# Shaping a nanobody against a tetratricopeptide repeat protein

The target is a tetratrico peptide repeat group 5 domain-containing protein from Micrococcales, possibly just one domain of it.

Target sequence: MSEHDEWQAKIDAFWAEFDDSDADGCLRRMRALVAKRPAGDPEALAEWGGVHDSLGLEAEAVGPYRAALAAGLAPERAHQVTIQLASTLRNLGRTDEALELLDALDAPELA

Starting nanobody: QVQLQESGGGLVQAGGSLRLSCAASGRTSRILTMGWFRQAPGKEREFVAAINVRKGSTYDADSVKGRFAISRDNAKNTVYLQMNSLKPEDTAVYYCAAGGAGKGPDNALDYYYWGQGTQVTVSS

The predicted pose of the binder on its target:
């Protein structure tokens, strides 16, 4: 099993055991997982955004989500992160930014 | 990648009951919320019910409150929708959905896996 596959298995275990009643514990455990990846790793950035988002720390999720998309995620993951980011931006009252992201998803830009 | 498979739809008389099932397979670790939406011909898709699959908390649309109940079997990655006291206006295609954040259970935008739907037809 590659180091990436081992890391992904630990990420899967994190989410399978996710409990938002202990926000500090969730952040500590995810920080440790993210730290195992190279700086700027798009998958790690997406997980960092995702844990903040899932804990209701929506403002803190925006930066990591944007950085993940900019660093380049696989198409399915990029689609998921874009939807999550748009939802987060809408909840923060940043509706124009959310609509821009959703419009980009509907455009056949990469055909 | 997650696949969702609905079952249990069909034709039923008004006042009757149906139980829908939705089985999730694949990499389900990120699923924190599962729910049901429905779409009648010529109408927009609307929220029906959702469950937080970690906590068991449930959320129901006002139109089905007291008549429908969502439940889960986490050992099988399956959620159920028990539909009682069915009315002709419940006629629709019912879609199972799964998402991560769980913070807007009635918002379709928070769901990124969708099943193909199962038809429920309630005759008068």
């Amino acid at each position: 099993m590659s180091e990436h596959d081992e890391w992904q298995a630990k990420i899967d275990a994190f989410w399978a055991e996710f409990d938002d009643s202990d926000a500090d514990g969730c952040l500590r455990r995810m920080r440790a997982l993210v730290a195992k990846r190279p700086a700027g790793d798009p998958e790690a950035l997406a997980e960092w955004g995702g844990v903040h988002d899932s804990l209701g720390l929506e403002a803190e999720a925006v930066g990591p989500y944007r950085a993940a998309l900019a660093a380049g995620l696989a198409p399915e993951r990029a689609h998921q992160v874009t939807i999550q980011l748009a939802s987060t931006l809408r909840n923060l009252g940043r509706t124009d930014e959310a609509l821009e992201l959703l419009d980009a998803l509907d455009a056949p830009e990469l055909a | 990648q997650v696949q969702l498979q609905e079952s249990g739809g069909g034709l039923v008389q008004a006042g009757g009951s149906l139980r829908l099932s939705c089985a999730a397979s694949g990499r389900t670790s990120r699923i924190l919320t599962m729910g049901w939406f429905r779409q009648a011909p010529g109408k927009e898709r609307e929220f029906v019910a959702a469950i937080n699959v970690r906590k068991g908390s449930t959320y129901d649309a006002d139109s089905v409150k007291g008549r429908f109940a969502i439940s889960r079997d986490n050992a099988k990655n399956t959620v159920y929708l028990q539909m009682n006291s069915l009315k002709p206006e419940d006629t629709a295609v019912y879609y199972c959905a799964a998402g991560g954040a769980g913070k807007g259970p009635d918002n379709a935008l928070d769901y990124y896996y969708w099943g193909q739907g199962t038809q429920v037809t309630v005759s008068s």

The site is mostly helical. On the target, aromatic Trp15 and Phe18 lie between acidic Asp12 and Asp20 in sequence, Glu47, Asp53 and Glu58 add negative charge, and a largely polar stretch runs from Glu76 to Asn91.

All complexes here are computer models, and the outcomes drawn from them are predictions, not measurements. Each step mutates the running best, initially the starting nanobody, in its binding loops (CDR1, CDR2 and CDR3).

## The three loops across the site

Q: Step 1 makes R30N in CDR1 and Y112L in CDR3. What happens?

A: The pair is expected to hurt greatly. Arg30 had a salt bridge to target Glu47 and lay against Trp15, while Tyr112 rested on target Gln80 and Gln84. The variant cannot be placed reliably, so its contacts are unknown.

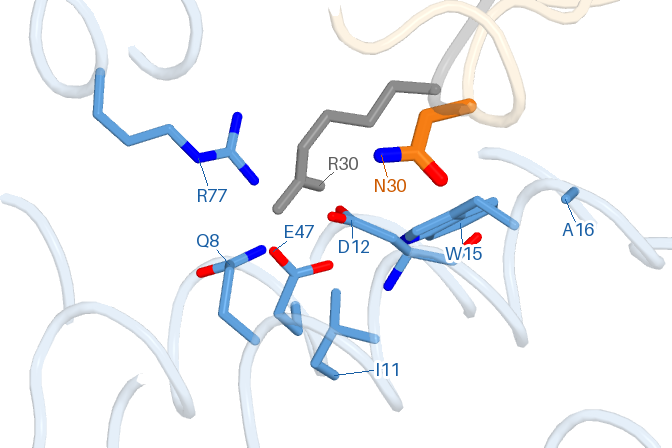
R30N overlaid on the earlier pose, with the old side chain gray, the new one orange, and target residues including Trp15 and Glu47 blue. Throughout, dashed lines are the polar contacts of just the one model drawn; a bond that most other predictions lack is treated as absent in the text.

Q: Step 2 combines S29L in CDR1 with L109F in CDR3. How does it fare?

A: The predicted effect is strongly negative. Ser29 had hydrogen-bonded to target Asp12, and Leu109 had touched target Ser87 and Leu102. Both replacements are bulkier and might crowd the site, but the variant's position is too uncertain to tell.

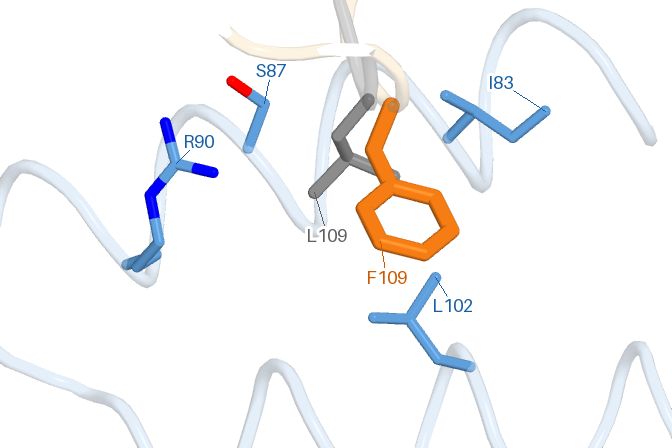
L109F overlaid on the earlier pose, near target Ser87, Arg90 and Leu102.

Q: What do R54K in CDR2 and N107D in CDR3 do in step 3?

A: They are predicted to boost binding, and both enter the running best. Lys54 keeps a hydrogen bond to the target backbone at Trp15 but gives up Ala16. Where Asn107 only grazed target Arg90, Asp107 forms a salt bridge, a plausible but unisolated source of the gain.

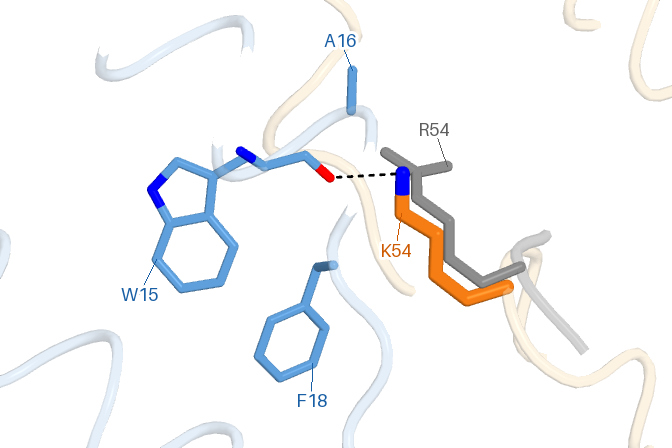
R54K beside target Trp15, Ala16 and Phe18.

Q: Step 4 makes K103H in CDR3. What follows?

A: The predicted effect is neutral, so Lys103 stays. Lysine forms a salt bridge with target Asp53 and hydrogen bonds to Thr88 and the Gln84 backbone. Histidine instead hydrogen-bonds to target Asp53, Glu58 and Asn91, apparently an even trade.

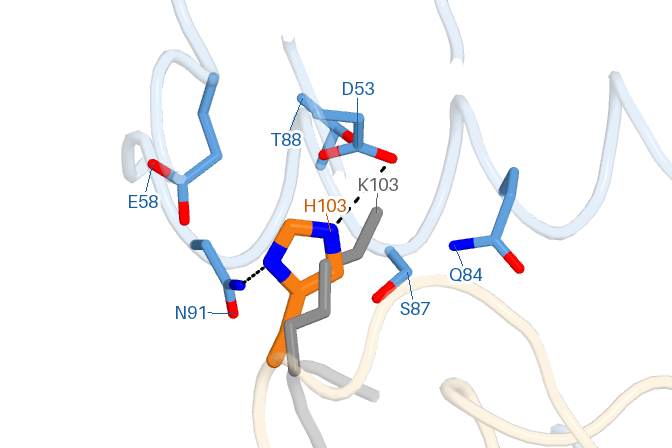
K103H among target Asp53, Glu58, Thr88 and Asn91.

Q: How does Y113V in CDR3 fare in step 5?

A: It is far superior by the score and is carried forward. Tyr113's hydrogen bond to target Gln80 disappears, and valine finds no lasting partner. However, binder Gln1 now meets target Glu76, and binder Tyr112 reaches target Ile83. Removing the ring may let these residues settle closer.

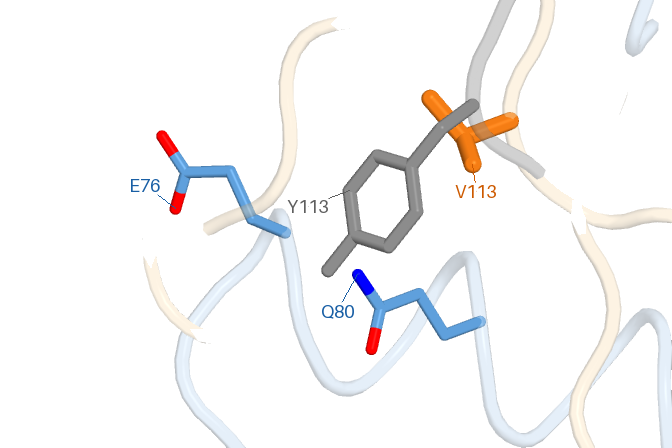
Y113V near target Glu76 and Gln80.

## Around the target's acidic residues

Q: Step 6 pairs R30F with K54V. What is the result?

A: The pair is predicted to diminish binding. Phe30 touches a broad target patch, including Trp15, Gly50 and Gln80, but cannot keep the Glu47 salt bridge. Val54 loses the bond to the target's Trp15 backbone. Extra packing seems not to repay these polar losses.

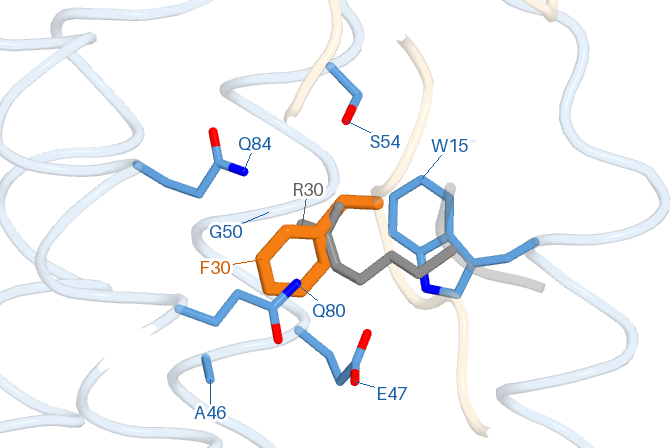
R30F among target Trp15, Glu47, Gly50 and Gln80.

Q: What comes of K55Y in CDR2 with K103W in step 7?

A: They are predicted to destabilize the complex severely. Lys55 and Lys103 had salt bridges to target Asp20 and Asp53, respectively. Tyr55 hydrogen-bonds to target Asp19 and Trp103 to target Asp53, but neutral rings probably suit this acidic surface less well.

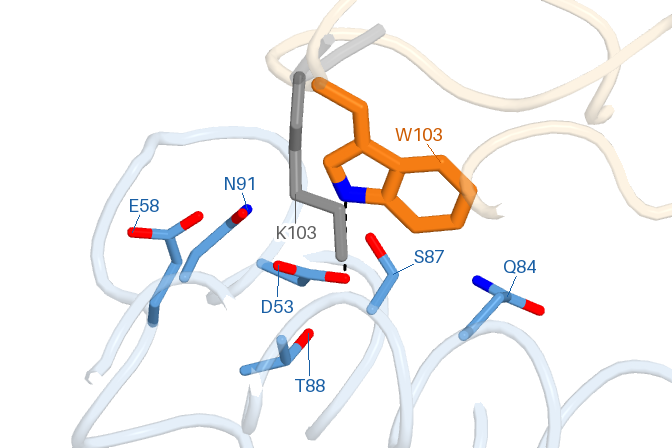
K103W near target Asp53, Glu58 and Ser87.

Q: Step 8 tries S29A with K103H. What happens?

A: Predicted binding is about unchanged, and neither is kept. Ala29 loses serine's hydrogen bond to target Asp12 but rests against Asp12 and Trp15. His103 again hydrogen-bonds to target Asp53 and Glu58, perhaps offsetting the lost salt bridge.

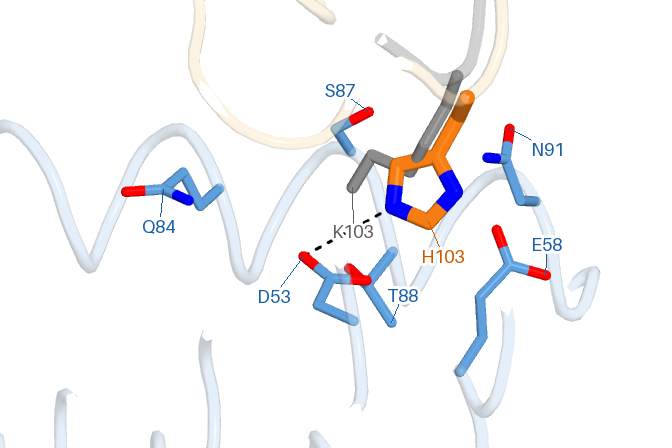
K103H with target Asp53, Glu58 and Gln84.

Q: How do A101R and Y112T, both in CDR3, fare in step 9?

A: They are expected to hurt. Ala101 had only brushed target Asp53 and Ser54. Arg101 hydrogen-bonds to that serine but approaches target Arg77, which may repel it. Thr112 still touches target Gln80, Ile83 and Gln84, though with a smaller side chain.

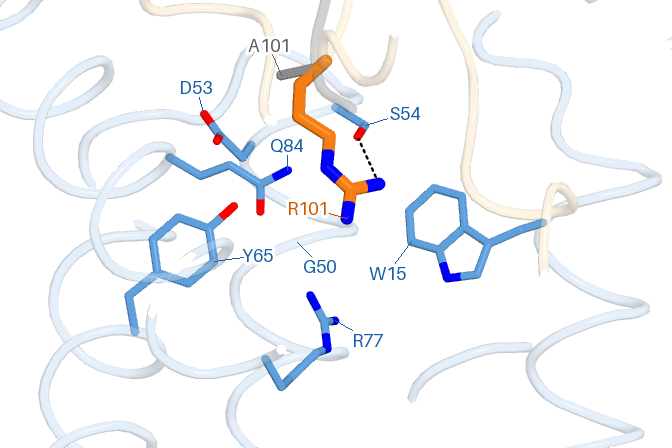
A101R among target Asp53, Ser54, Arg77 and Gln84.

Q: Step 10 joins S29P with G99A in CDR3. What is the effect?

A: The pair is predicted to stabilize the complex and joins the running best. Pro29 trades the hydrogen bond to target Asp12 for packing across Asp12, Trp15 and Ala16. Ala99, like the glycine, has no persistent target contact. Elsewhere, binder Asp110 gains a salt bridge to target Arg90. Both mutations restrict the backbone and may steady their loops.

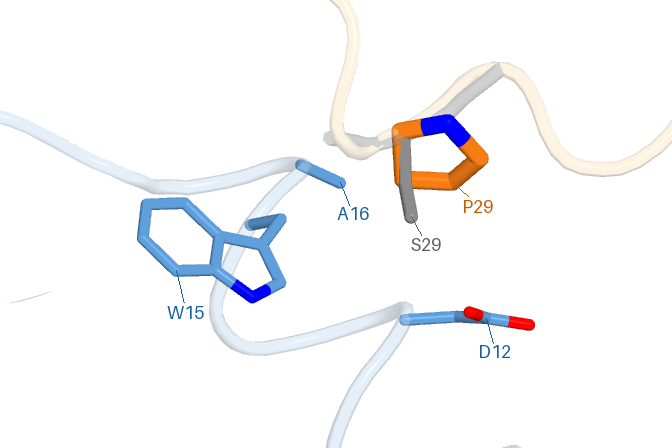
S29P beside target Asp12, Trp15 and Ala16.

Q: What do A101G and Y111S, both in CDR3, do in step 11?

A: They are predicted to diminish binding sharply. Ala101 had come to rest on target Asp53 and Gln84, packing that glycine largely loses, and binder Lys103 loses a salt bridge to target Glu58. Residue 111 only skims target Ile83 in either form, so direct contacts do not reveal its role.

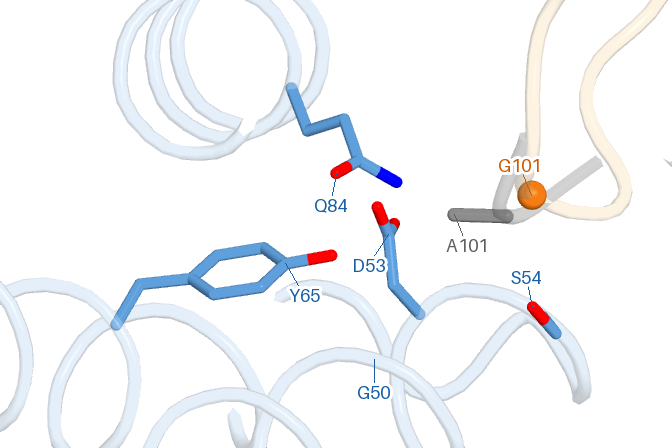
A101G near target Asp53, Ser54 and Gln84.

## Around the target's arginines

Q: Step 12 makes R30D and, in CDR3, D110E. What follows?

A: The variant is far inferior by the score. Asp30 pairs with target Arg77 instead of Glu47, while binder Arg27 and Pro29 lose packing on target Asp12 and Trp15, respectively. Glu110 keeps the links to target Ser87 and Arg90 and adds Asn91. This suggests a disturbed CDR1, though neither mutation is tested alone.

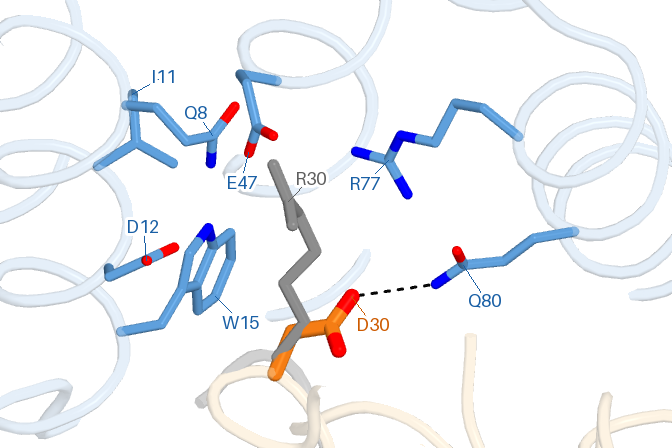
R30D among target Trp15, Glu47, Arg77 and Gln80.

Q: How does D110L fare in step 13?

A: The predicted effect is negative. Leucine can make neither aspartate's hydrogen bond to target Ser87 nor its salt bridge to Arg90, and binder Lys103 loses its bridge to target Asp53. This spot appears to prefer an acid.

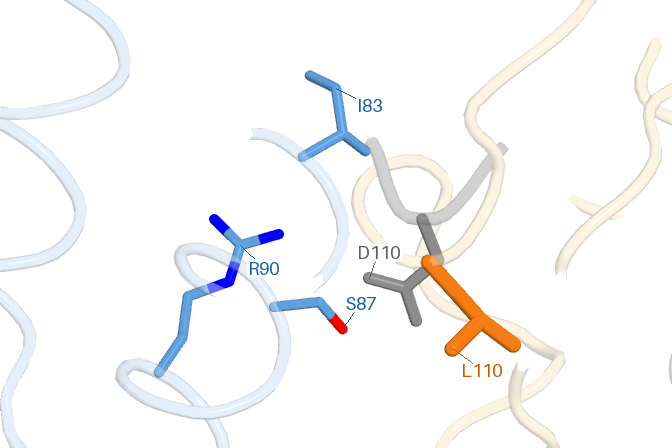
D110L near target Ile83, Ser87 and Arg90.

Q: Step 14 tries L109W. What happens?

A: It is expected to hurt badly. Leu109 leans on target Arg90 in the running best, and tryptophan also reaches target Ala98, Leu99 and Leu102. Yet binder Asp110 loses its salt bridge, and binder Ala101 and Lys103 lift off target Gln84. The large ring may displace CDR3.

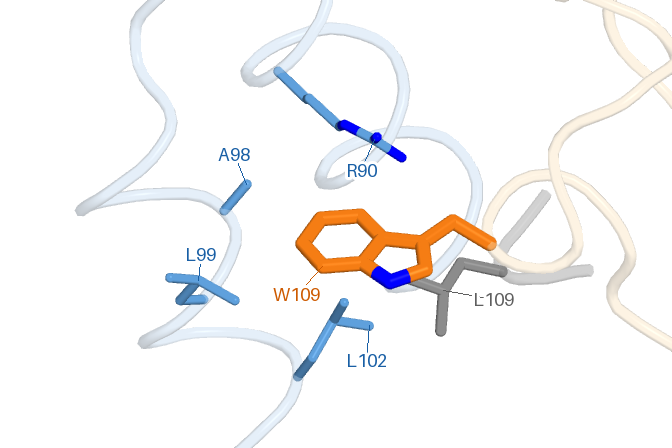
L109W with target Arg90, Ala98, Leu99 and Leu102.

## The aromatic patch and the flanks

Q: What does K54F do in step 15?

A: It is predicted to destabilize the complex greatly. Phe54 meets target Phe18 but forfeits the hydrogen bond to the Trp15 backbone, and binder Arg27 and Pro29 lose some packing. As with valine earlier, a missing hydrogen-bond donor may matter.

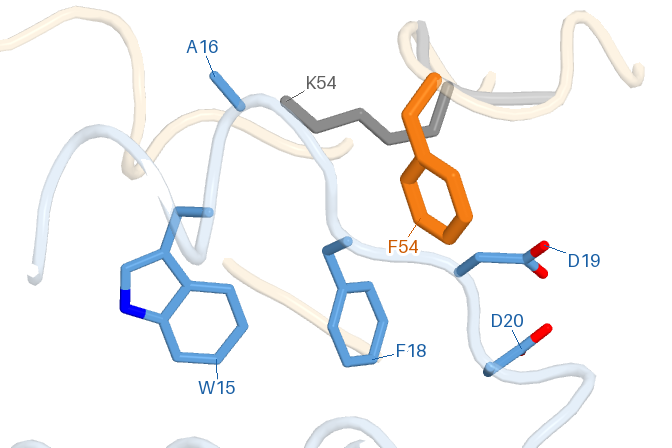
K54F beside target Trp15, Ala16 and Phe18.

Q: Step 16 pairs L32Y in CDR1 with L109Y. What is the result?

A: The variant is inferior by the score. Leu32 had spanned target Trp15 and Phe18, whereas Tyr32 holds only Phe18. Tyr109 reduces leucine's packing on target Arg90 to a glancing touch. Either ring may fit less snugly than leucine.

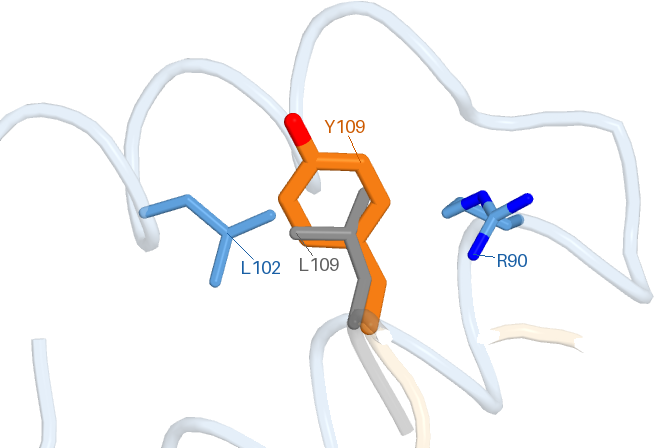
L109Y near target Arg90 and Leu102.

Q: How do R27Q in CDR1 and Y112S fare in step 17?

A: They are predicted to diminish binding greatly. Gln27 loses arginine's salt bridge to target Asp12 and scarcely reaches Gln8. Ser112 still touches target Gln80 and Ile83, but the backbone hydrogen bond to target His79 is gone. Either loss could contribute.

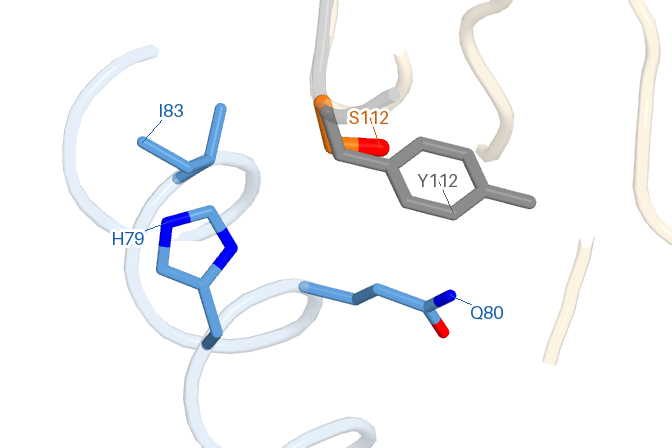
Y112S with target His79, Gln80 and Ile83.

## The whole interface

The overall best comes from step 10 and carries S29P, R54K, G99A, N107D and Y113V. It is far superior to the start by the score, and its interface is modelled with confidence.

Its sequence: QVQLQESGGGLVQAGGSLRLSCAASGRTPRILTMGWFRQAPGKEREFVAAINVKKGSTYDADSVKGRFAISRDNAKNTVYLQMNSLKPEDTAVYYCAAAGAGKGPDDALDYYVWGQGTQVTVSS

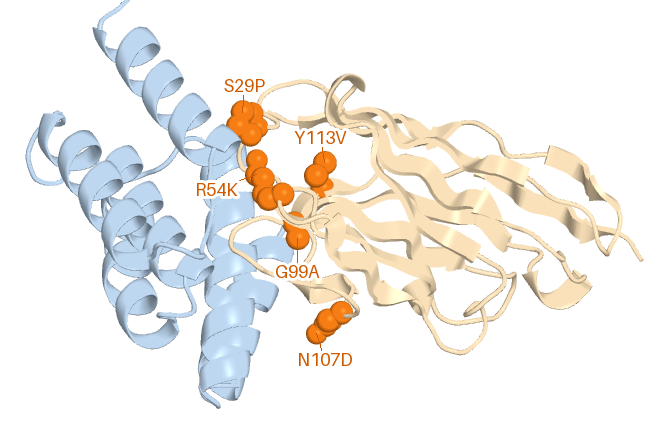
The final complex, with the target pale blue, the binder pale orange and side chains that differ from the start as orange spheres.

The predictions favor positive binder side chains facing the target's acids: Arg27 at Asp12, Arg30 at Glu47, Lys55 at Asp20, and Lys103 at Asp53 and Glu58, where histidine does about as well. Around target Trp15, they favor compact Pro29 and Leu32 on the binder, with Lys54 donating a hydrogen bond to the target backbone.

In CDR3, they favor small Ala101, leucine at 109, Asp110 facing target Ser87 and Arg90, Tyr112 against target Gln80 and Ile83, and valine over tyrosine at 113. Binder Ala99 and Asp107 arrive in favorable pairs, though neither is among the main final contacts. Many of these preferences rest on paired mutations and remain tentative.

The predictions argue against aromatic rings at binder positions 54 and 109, and against trading salt bridges for bulk: a side chain that touches more of this target can still weaken the modelled complex.